The target was the YopX family protein of Dorea longicatena.

Target sequence: MDREILFKAKHEHVVVANKDLEGQWVEGLLWDEDYIYSKDLECEMLIDKNTICAYTGLHDKNGKRIWENDILMCHDNPKDLVKAVFGEFNVIEVESEEVIDSVIGWHYEVIPTDALSKCEPFCYSMPLTDTYIMLNEMEVIGNIFDDPELLEERDRKDERMEETERI

Starting nanobody (both chains numbered sequentially): QVQLQESGGGLVQAGGSLRLSCAASGSIFSNDIMGWYRQAPGKEREFVAAIDFGGYTKYADSVKGRFTISRDNAKNTVYLQMNSLKPEDTAVYYCAVWDIFSDEPDYWGQGTQVTVSS

Predicted complex (target, then binder):
Amino acid sequence: MDREILFKAKHEHVVVANKDLEGQWVEGLLWDEDYIYSKDLECEMLIDKNTICAYTGLHDKNGKRIWENDILMCHDNPKDLVKAVFGEFNVIEVESEEVIDSVIGWHYEVIPTDALSKCEPFCYSMPLTDTYIMLNEMEVIGNIFDDPELLEERDRKDERMEETERI
Amino acid sequence: QVQLQESGGGLVQAGGSLRLSCAASGSIFSNDIMGWYRQAPGKEREFVAAIDFGGYTKYADSVKGRFTISRDNAKNTVYLQMNSLKPEDTAVYYCAVWDIFSDEPDYWGQGTQVTVSS
């Protein structure tokens, strides 16, 4: 089993050799506190420390790598969004609504895109695993840095228009 | 510990139907995922279907549209309805349960033989 320890972050500073990469994501080994060593470019690249994302070790339904703070769409439903995070979370048993465990690890957090998404059966954080990725048909559609608009709750007017178009 | 008991296997003609059951006992949580794998002679064990407590399902491409997984949460029992059976479906079918933290099944049944005659 290959357990790569990888990071990505936005390139913040332009040097002559890297001018075309300004503001783009670079992947590699975290070097010092504000550089990433890129194997593809064979150099150290200054990065914005606030954009550092760790690799989860997991792939979405399409085989795309999942990074910290990626936004994942579930079930081909653009209103059913989650965010990949690392940290402490409570696992709540669905039937009893009781906390059954409290762990530190990779998990997903439900993004409240509308009032209905807050009430779905998966309103609780769950461990981010290959099995849950498979069952929820998770697909990376963005991240919190490039796609901050995906974090915003939409109003009910958009839901009314969508329902009308189904007819 | 979780104990899994399969039933419903047997011999059936091609085009026929069969329903497998798997009852789980022991320390099972509603969040745990239940499912089925199968193993044909000389082949690797392969995923067939899985279902969570909320009813979301996943199927292997080879069985989509023919097999239906369902779950009775009150009985901690998972079912596999197998329709339009083909000789290629002949295998030992294993019930499986994933702990909520696991990438692979943690618990397996002893298996039930399904044989589809041409």
């Amino acid at each position: 089993m290959d357990r790569e320890i990888l990071f990505k972050a936005k390139h913040e500073h332009v040097v002559v050799a890297n001018k075309d990469l300004e503001g783009q994501w670079v992947e590699g080994l975290l070097w010092d506190e504000d550089y990433i060593y890129s194997k593809d470019l064979e150099c150290e690249m200054l990065i914005d420390k606030n954009t550092i994302c760790a690799y989860t070790g997991l792939h979405d339904k399409n085989g795309k790598r999942i990074w910290e703070n990626d936004i994942l769409m579930c079930h081909d439903n653009p209103k059913d969004l989650v965010k990949a995070v690392f940290g402490e979370f409570n696992v709540i048993e669905v039937e009893s609504e009781e906390v059954i465990d409290s762990v530190i690890g990779w998990h997903y957090e439900v993004i409240p895109t509308d009032a209905l998404s807050k009430c779905e059966p998966f309103c609780y954080s769950m461990p981010l695993t290959d099995t849950y990725i498979m069952l929820n048909e998770m697909e990376v559609i963005g991240n919190i840095f490039d796609d901050p608009e995906l974090l915003e709750e939409r109003d009910r007017k958009d839901e009314r228009m969508e329902e009308t178009e189904r007819i | 510990q979780v104990q899994l008991q399969e039933s419903g296997g047997g011999l059936v003609q091609a085009g026929g139907s069969l329903r497998l059951s798997c009852a789980a006992s022991g320390s099972i949580f509603s969040n745990d995922i239940m499912g089925w794998y199968r193993q044909a002679p000389g082949k690797e064990r392969e995923f067939v279907a899985a279902i969570d407590f909320g009813g979301y399902t996943k199927y292997a491409d080879s069985v989509k549209g023919r097999f239906t997984i369902s779950r009775d949460n009150a009985k901690n029992t998972v079912y596999l309805q197998m329709n339009s059976l083909k000789p290629e479906d002949t295998a030992v079918y294993y019930c499986a349960v994933w702990d909520i933290f696991s990438d692979e099944p943690d618990y397996w049944g002893q298996g039930t033989q399904v044989t589809v005659s041409s």

All structures were modelled, and every effect on binding is a prediction drawn from them rather than a measurement.

The first step combined p.Phe53Leu, p.Tyr56Gln and p.Lys58Phe in the binder's CDR2 with p.Ser102Leu in CDR3. In this variant, predicted recognition of the target was far poorer. Binder Phe53 had rested against target Val94, Tyr56 against target His75 and Phe122, and Lys58 against target Met134, while Ser102 only grazed the surface. The variant could not be placed reliably, and no single substitution could be blamed. The starting design remained the reference.

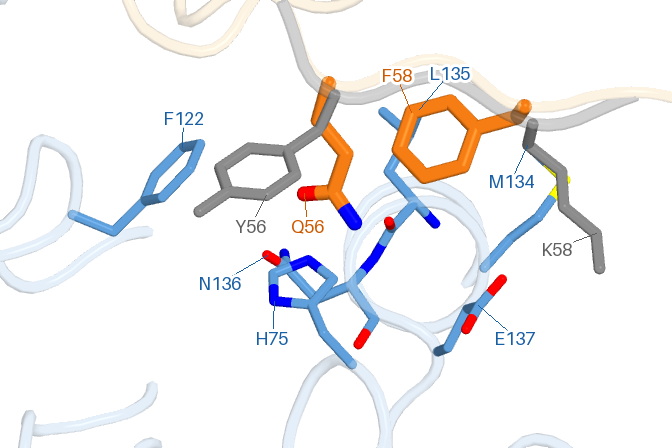
Binder p.Tyr56Gln and p.Lys58Phe laid onto the earlier pose near target His75, Phe122 and Met134, with old side chains gray, new ones orange and target residues blue. The close-ups each come from a single predicted structure, whose polar contacts are dashed; a bond that most other predictions lack is treated as absent in the text.

It would seem that p.Thr57Ser, in CDR2, left predicted affinity higher, and this variant became the reference. Both side chains merely brushed target Leu135, so local contacts did not explain the gain. Further away, binder Ser102 acquired a backbone hydrogen bond to target Thr131, and binder Phe101 lost contact with target Val91.

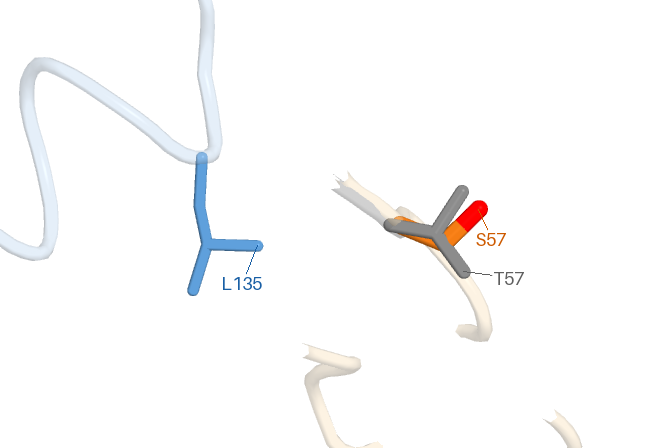
Binder p.Thr57Ser beside target Leu135.

For p.Phe29Lys, in CDR1, the affinity prediction was a steep decline from the reference, and the substitution was discarded. The phenylalanine had lain against target Ile100, whereas the lysine variant had no dependable pose. A charged side chain was presumably a poor partner for this nonpolar patch.

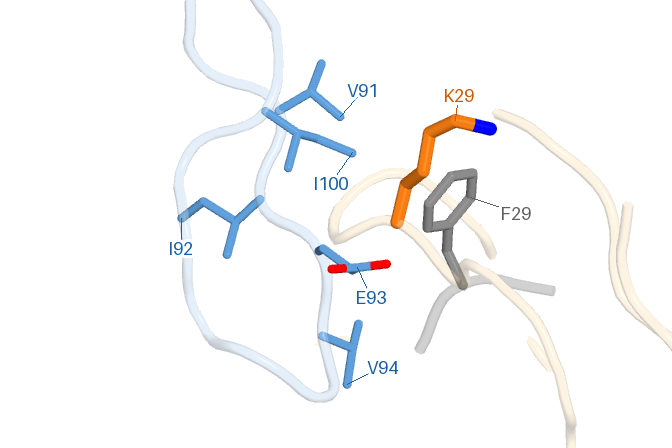
Binder p.Phe29Lys near target Val91, Glu93 and Ile100.

With p.Phe53Asn in CDR2 and p.Phe101Trp and p.Asp103Glu in CDR3, modelled affinity probably sank far below the reference, and none was kept. Binder Phe53 had contacted target Val94 and Glu95, Phe101 had met target Val103 and Pro127, and Asp103 had hydrogen-bonded to target Asp130 and Thr131. No convincing complex emerged. Lost nonpolar surface, a larger ring or a longer acid could each have been responsible.

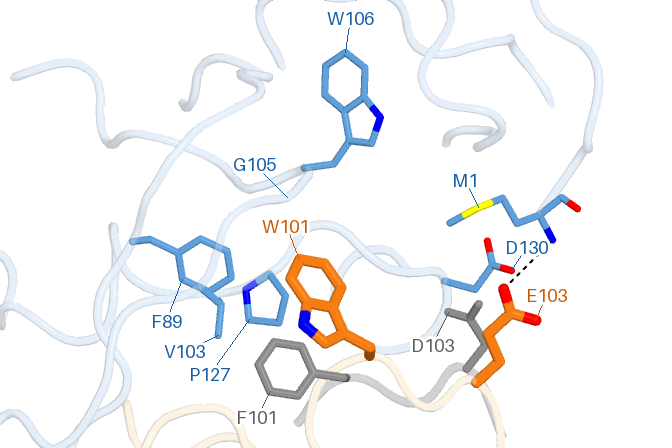
Binder p.Phe101Trp and p.Asp103Glu with target Phe89, Val103, Pro127 and Asp130.

When p.Asp106Ser was introduced in CDR3, the computed verdict for binding was severe impairment, and the reference stood. The aspartate had made no steady contact with the target, yet the variant's placement became uncertain. The contacts offered no explanation, although an effect on loop shape was conceivable.

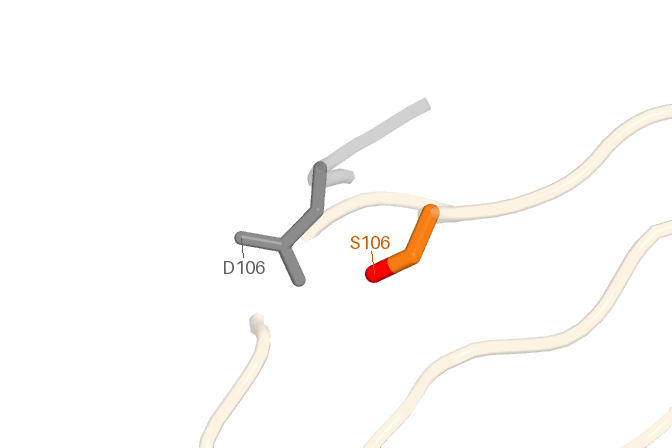
Binder p.Asp106Ser, with no target residue close enough to be drawn.

The combination of p.Asn31Leu in CDR1, p.Ala50Phe in CDR2, and p.Ile100Asp and p.Phe101Tyr in CDR3 was predicted to be strongly affinity-reducing, and was set aside. Binder Asn31 had hydrogen-bonded to the backbone of target Ile92 and Val94, Ala50 had grazed target Leu135, Ile100 had leaned on target Val91, and Phe101 on target Val103 and Pro127. The variant lacked a trustworthy pose. Bulk at position 50 and charge at position 100 were plausible, but unseparated, causes.

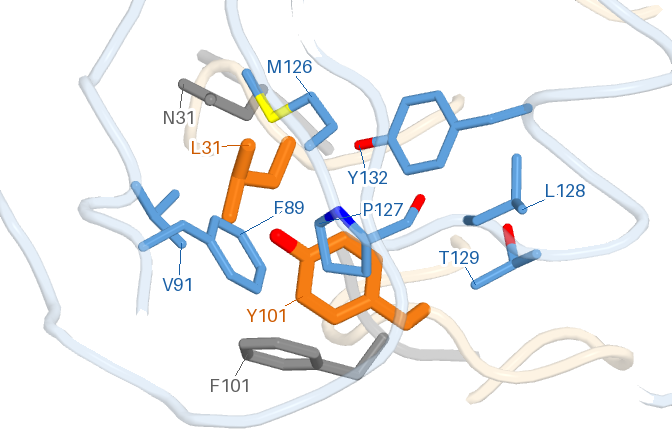
Binder p.Asn31Leu and p.Phe101Tyr laid onto the earlier pose near target Val91, Met126, Pro127 and Tyr132.

In the variant carrying p.Phe29Leu and p.Ser30Arg in CDR1 and p.Lys58His in CDR2, predicted recognition was better, and it became the reference. The pose shifted. Binder position 29 moved from target Ile100 to Val91 and Glu93. Where binder Ser30 had bonded to the backbone of target Val94 and Glu95, Arg30 paired its backbone with that of target Ile92 and hydrogen-bonded to target Tyr124. Binder His58 added target Leu135 to the existing Met134 contact.

Nearby, binder Ile28 formed a backbone pair with target Val94 and binder Ser27 bonded to target Glu93, while binder Asn31 gave up its bonds to target Ile92 and Val94. CDR1 thus appeared to align along the edge of a target strand, which may have underlain the group's gain.

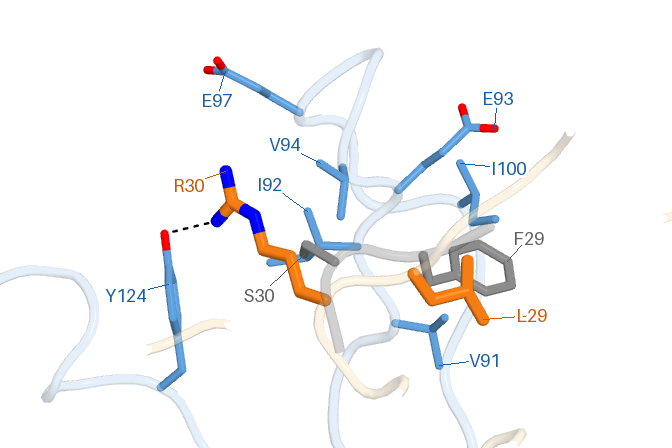
Binder p.Ser30Arg and p.Phe29Leu, with the old binder laid onto the new pose, near target Val91, Ile92, Glu93 and Tyr124.

It would seem that p.Arg30Asn in CDR1, together with p.Asp52Val, p.Tyr56Arg and p.His58Gln in CDR2, left predicted affinity about where it was, so the reference was unchanged. Binder Asn30 kept the backbone pairing with target Ile92 but lost target Tyr124, and Val52 met target Tyr132 as the aspartate had. Binder Arg56 turned a hydrogen bond with target Asp80 into a salt bridge, and Gln58 traded target Met134 for a hydrogen bond to Glu137. CDR3 lost contacts with target Phe89 and Thr131, perhaps offsetting these additions.

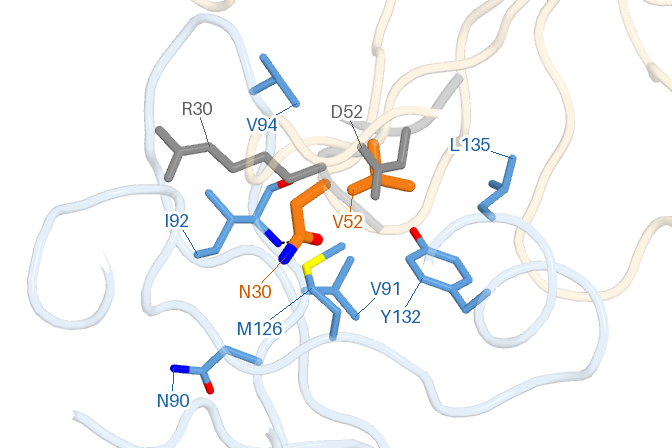
Binder p.Arg30Asn and p.Asp52Val with target Val91, Ile92 and Tyr132.

For p.Ile33Phe, in CDR1, the affinity prediction was a large decline, and isoleucine was retained. It had nestled among target Thr131, Tyr132 and Leu135, whereas the phenylalanine variant found no credible placement. The rigid ring was probably too large for that space.

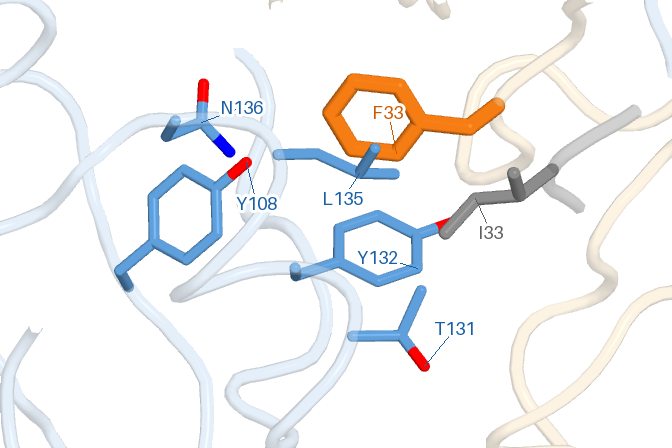
Binder p.Ile33Phe among target Thr131, Tyr132 and Leu135.

With p.Asn31Ile in CDR1, p.Ile51Val and p.Tyr56Ser in CDR2 and p.Ile100Pro in CDR3, modelled affinity probably rose above the reference, and all four were carried forward. Binder Ile31 preserved the contacts with target Pro127 and Tyr132 and added Val91, a suitably nonpolar neighbour. Binder position 51 still only skimmed target Leu135. Binder Ser56 relinquished target Phe122 and Asp80 but hydrogen-bonded to His75 and Asn136. Binder Pro100 exchanged target Phe89 for Tyr132 and made a backbone hydrogen bond to target Thr129. The individual contributions could not be separated.

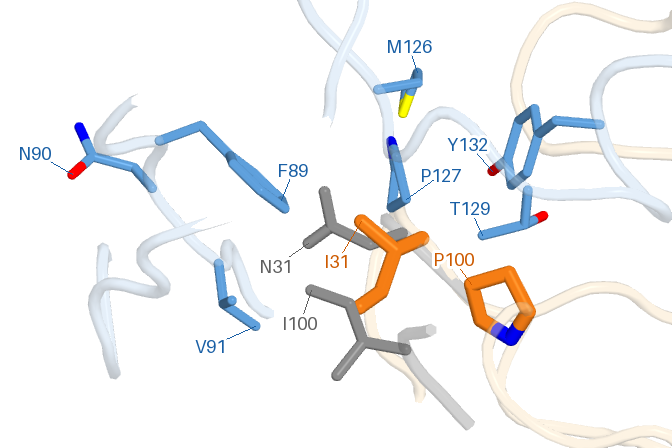
Binder p.Asn31Ile and p.Ile100Pro with target Val91, Pro127, Thr129 and Tyr132.

When p.Ile33Tyr in CDR1 was introduced with p.Phe53Met, p.Ser57Tyr and p.His58Tyr in CDR2, the computed verdict was marked impairment, and the set was dropped. Binder Phe53 had covered target Val94, Pro121, Tyr124 and Met126, while binder Ile33, Ser57 and His58 all lay at or near target Leu135. No reliable pose remained. Three tyrosines may have crowded that helix, consistent with the earlier result for phenylalanine at position 33.

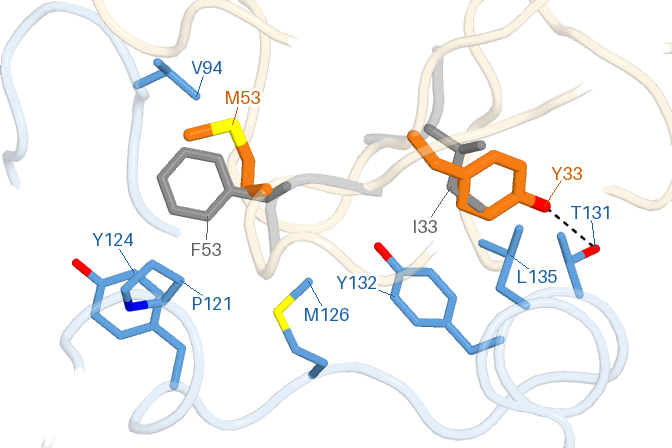
Binder p.Ile33Tyr and p.Phe53Met with target Val94, Met126, Tyr132 and Leu135.

For the binder in complex with the target, p.Ile33Val in CDR1 was predicted to be affinity-reducing, and was not adopted. Valine reached the same target residues, Thr131, Tyr132 and Leu135, but with one carbon fewer it presumably filled the space less well. Binder Asp103 also came close to the like-charged target Asp130. Alongside the aromatic variants, this suggested a narrow size preference at position 33.

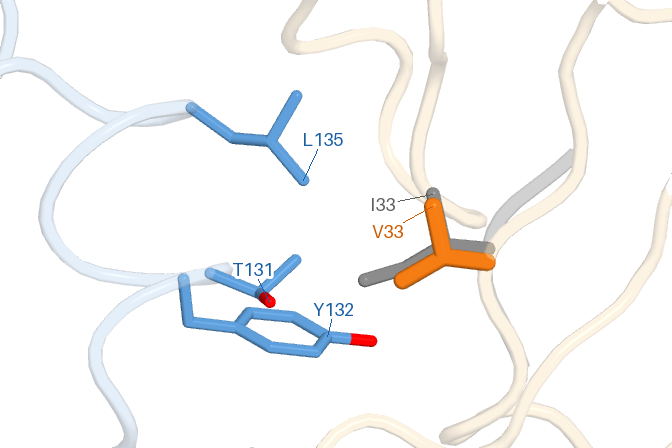
Binder p.Ile33Val among target Thr131, Tyr132 and Leu135.

In the p.Ser102Leu variant, altered in CDR3, predicted recognition was better, and it became the reference. Serine had grazed target Thr131 and leucine made no lasting contact, so the benefit was probably indirect. Binder Asp52 gained a hydrogen bond to target Asn136, and Asp103 one to target Thr129. Binder Phe101 moved from target Pro127 to Val103, and Pro100 lost target Thr129 and Tyr132. The same substitution had been present in the first step, showing how a group's result could conceal a member that was useful in another setting.

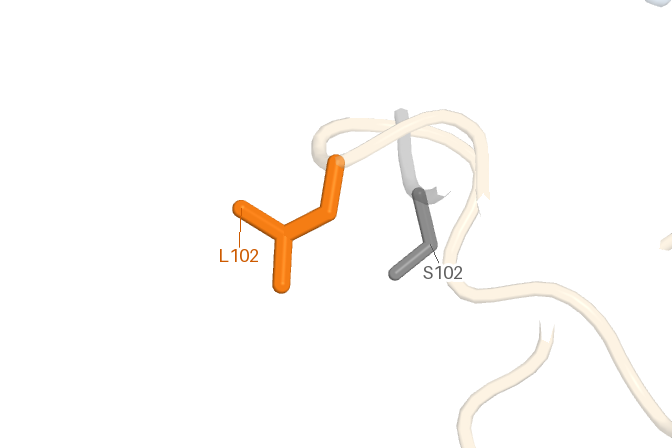
Binder p.Ser102Leu, with no target residue near enough to be shown.

It would seem that p.Asp32Met, in CDR1, left predicted affinity essentially where it was, and the reference was kept. Either side chain made only glancing contact with target Tyr132, which may explain the tolerance. Binder Trp98 gained a hydrogen bond to target Thr131 as Asp52 lost its bond to target Asn136.

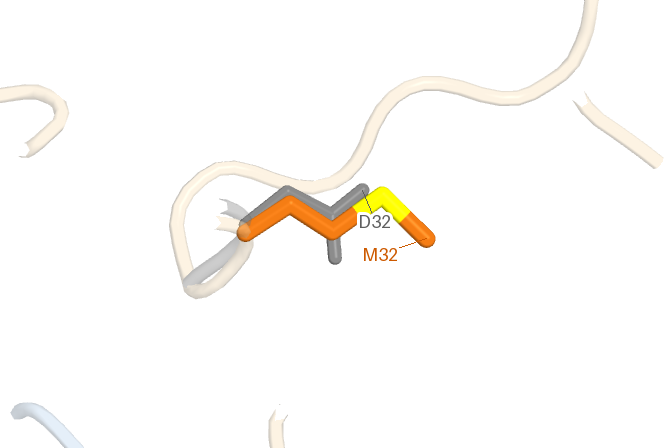
Binder p.Asp32Met, with no target residue within drawing range.

For p.Asp103Ile, in CDR3, the affinity prediction was a decline, and aspartate stayed. It had hydrogen-bonded to target Thr129 and Thr131 and to the backbone of Asp130 and Thr131, whereas isoleucine held no stable contact. An acidic side chain is well suited to capping the start of a helix, and these bonds apparently outweighed any repulsion from target Asp130.

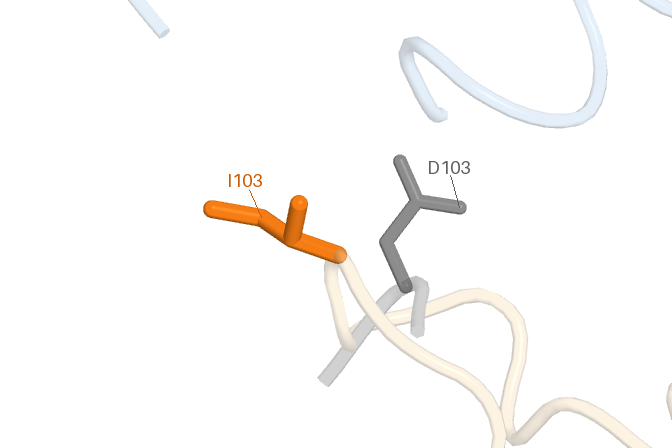
Binder p.Asp103Ile, with the old binder laid onto the new pose and no target residue close enough to be drawn.

With p.Leu29Asn and p.Ile31Met in CDR1, p.Phe53Tyr in CDR2 and p.Asp103Gly in CDR3, modelled affinity probably sank below the reference, and the set was rejected. Binder Asn29 kept target Val91 but lost Glu93 and Ile100. Binder Met31 added target Phe89, and Tyr53 added target Tyr124. Binder Gly103 forfeited all the aspartate's bonds, a likely contributor given the isoleucine result.

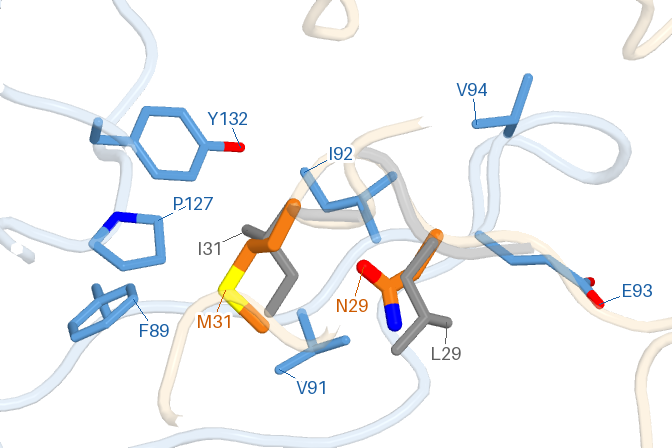
Binder p.Ile31Met and p.Leu29Asn with target Phe89, Val91, Glu93 and Pro127.

The best design overall was the reference established by p.Ser102Leu. It also carried p.Phe29Leu, p.Ser30Arg, p.Asn31Ile, p.Ile51Val, p.Tyr56Ser, p.Thr57Ser, p.Lys58His and p.Ile100Pro. Its interface was modelled with confidence, and its predicted binding was far better than that of the starting design.

Final sequence: QVQLQESGGGLVQAGGSLRLSCAASGSILRIDIMGWYRQAPGKEREFVAAVDFGGSSHYADSVKGRFTISRDNAKNTVYLQMNSLKPEDTAVYYCAVWDPFLDEPDYWGQGTQVTVSS

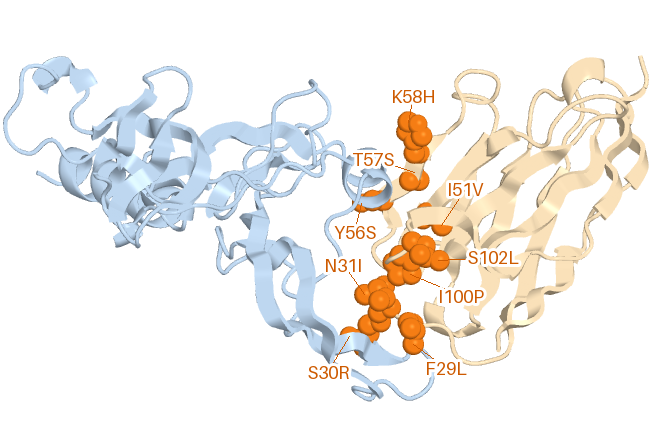
The whole final complex, with the target pale blue, the binder pale orange and side chains that differ from the start as orange spheres.

Taken together, the predictions favored a CDR1 whose backbone at positions 28 and 30 paired with target Val94 and Ile92, with nonpolar side chains at 29 and 31 over target Val91. They favored isoleucine at binder position 33, against target Thr131, Tyr132 and Leu135, and aspartate at 103, bonding to target Thr129 through Thr131. The best design also placed binder Phe53 against target Val94 and Met126, Phe101 against target Phe89 and Val103, small polar residues at 52 and 56 beside target Asn136, and His58 against target Met134 and Leu135, although these positions were never varied alone. Ser57 and Leu102 seemed to help indirectly. The predictions disfavored lysine at binder position 29, a ring or a shorter side chain at 33, loss of the aspartate at 103, and serine in place of the non-contacting Asp106.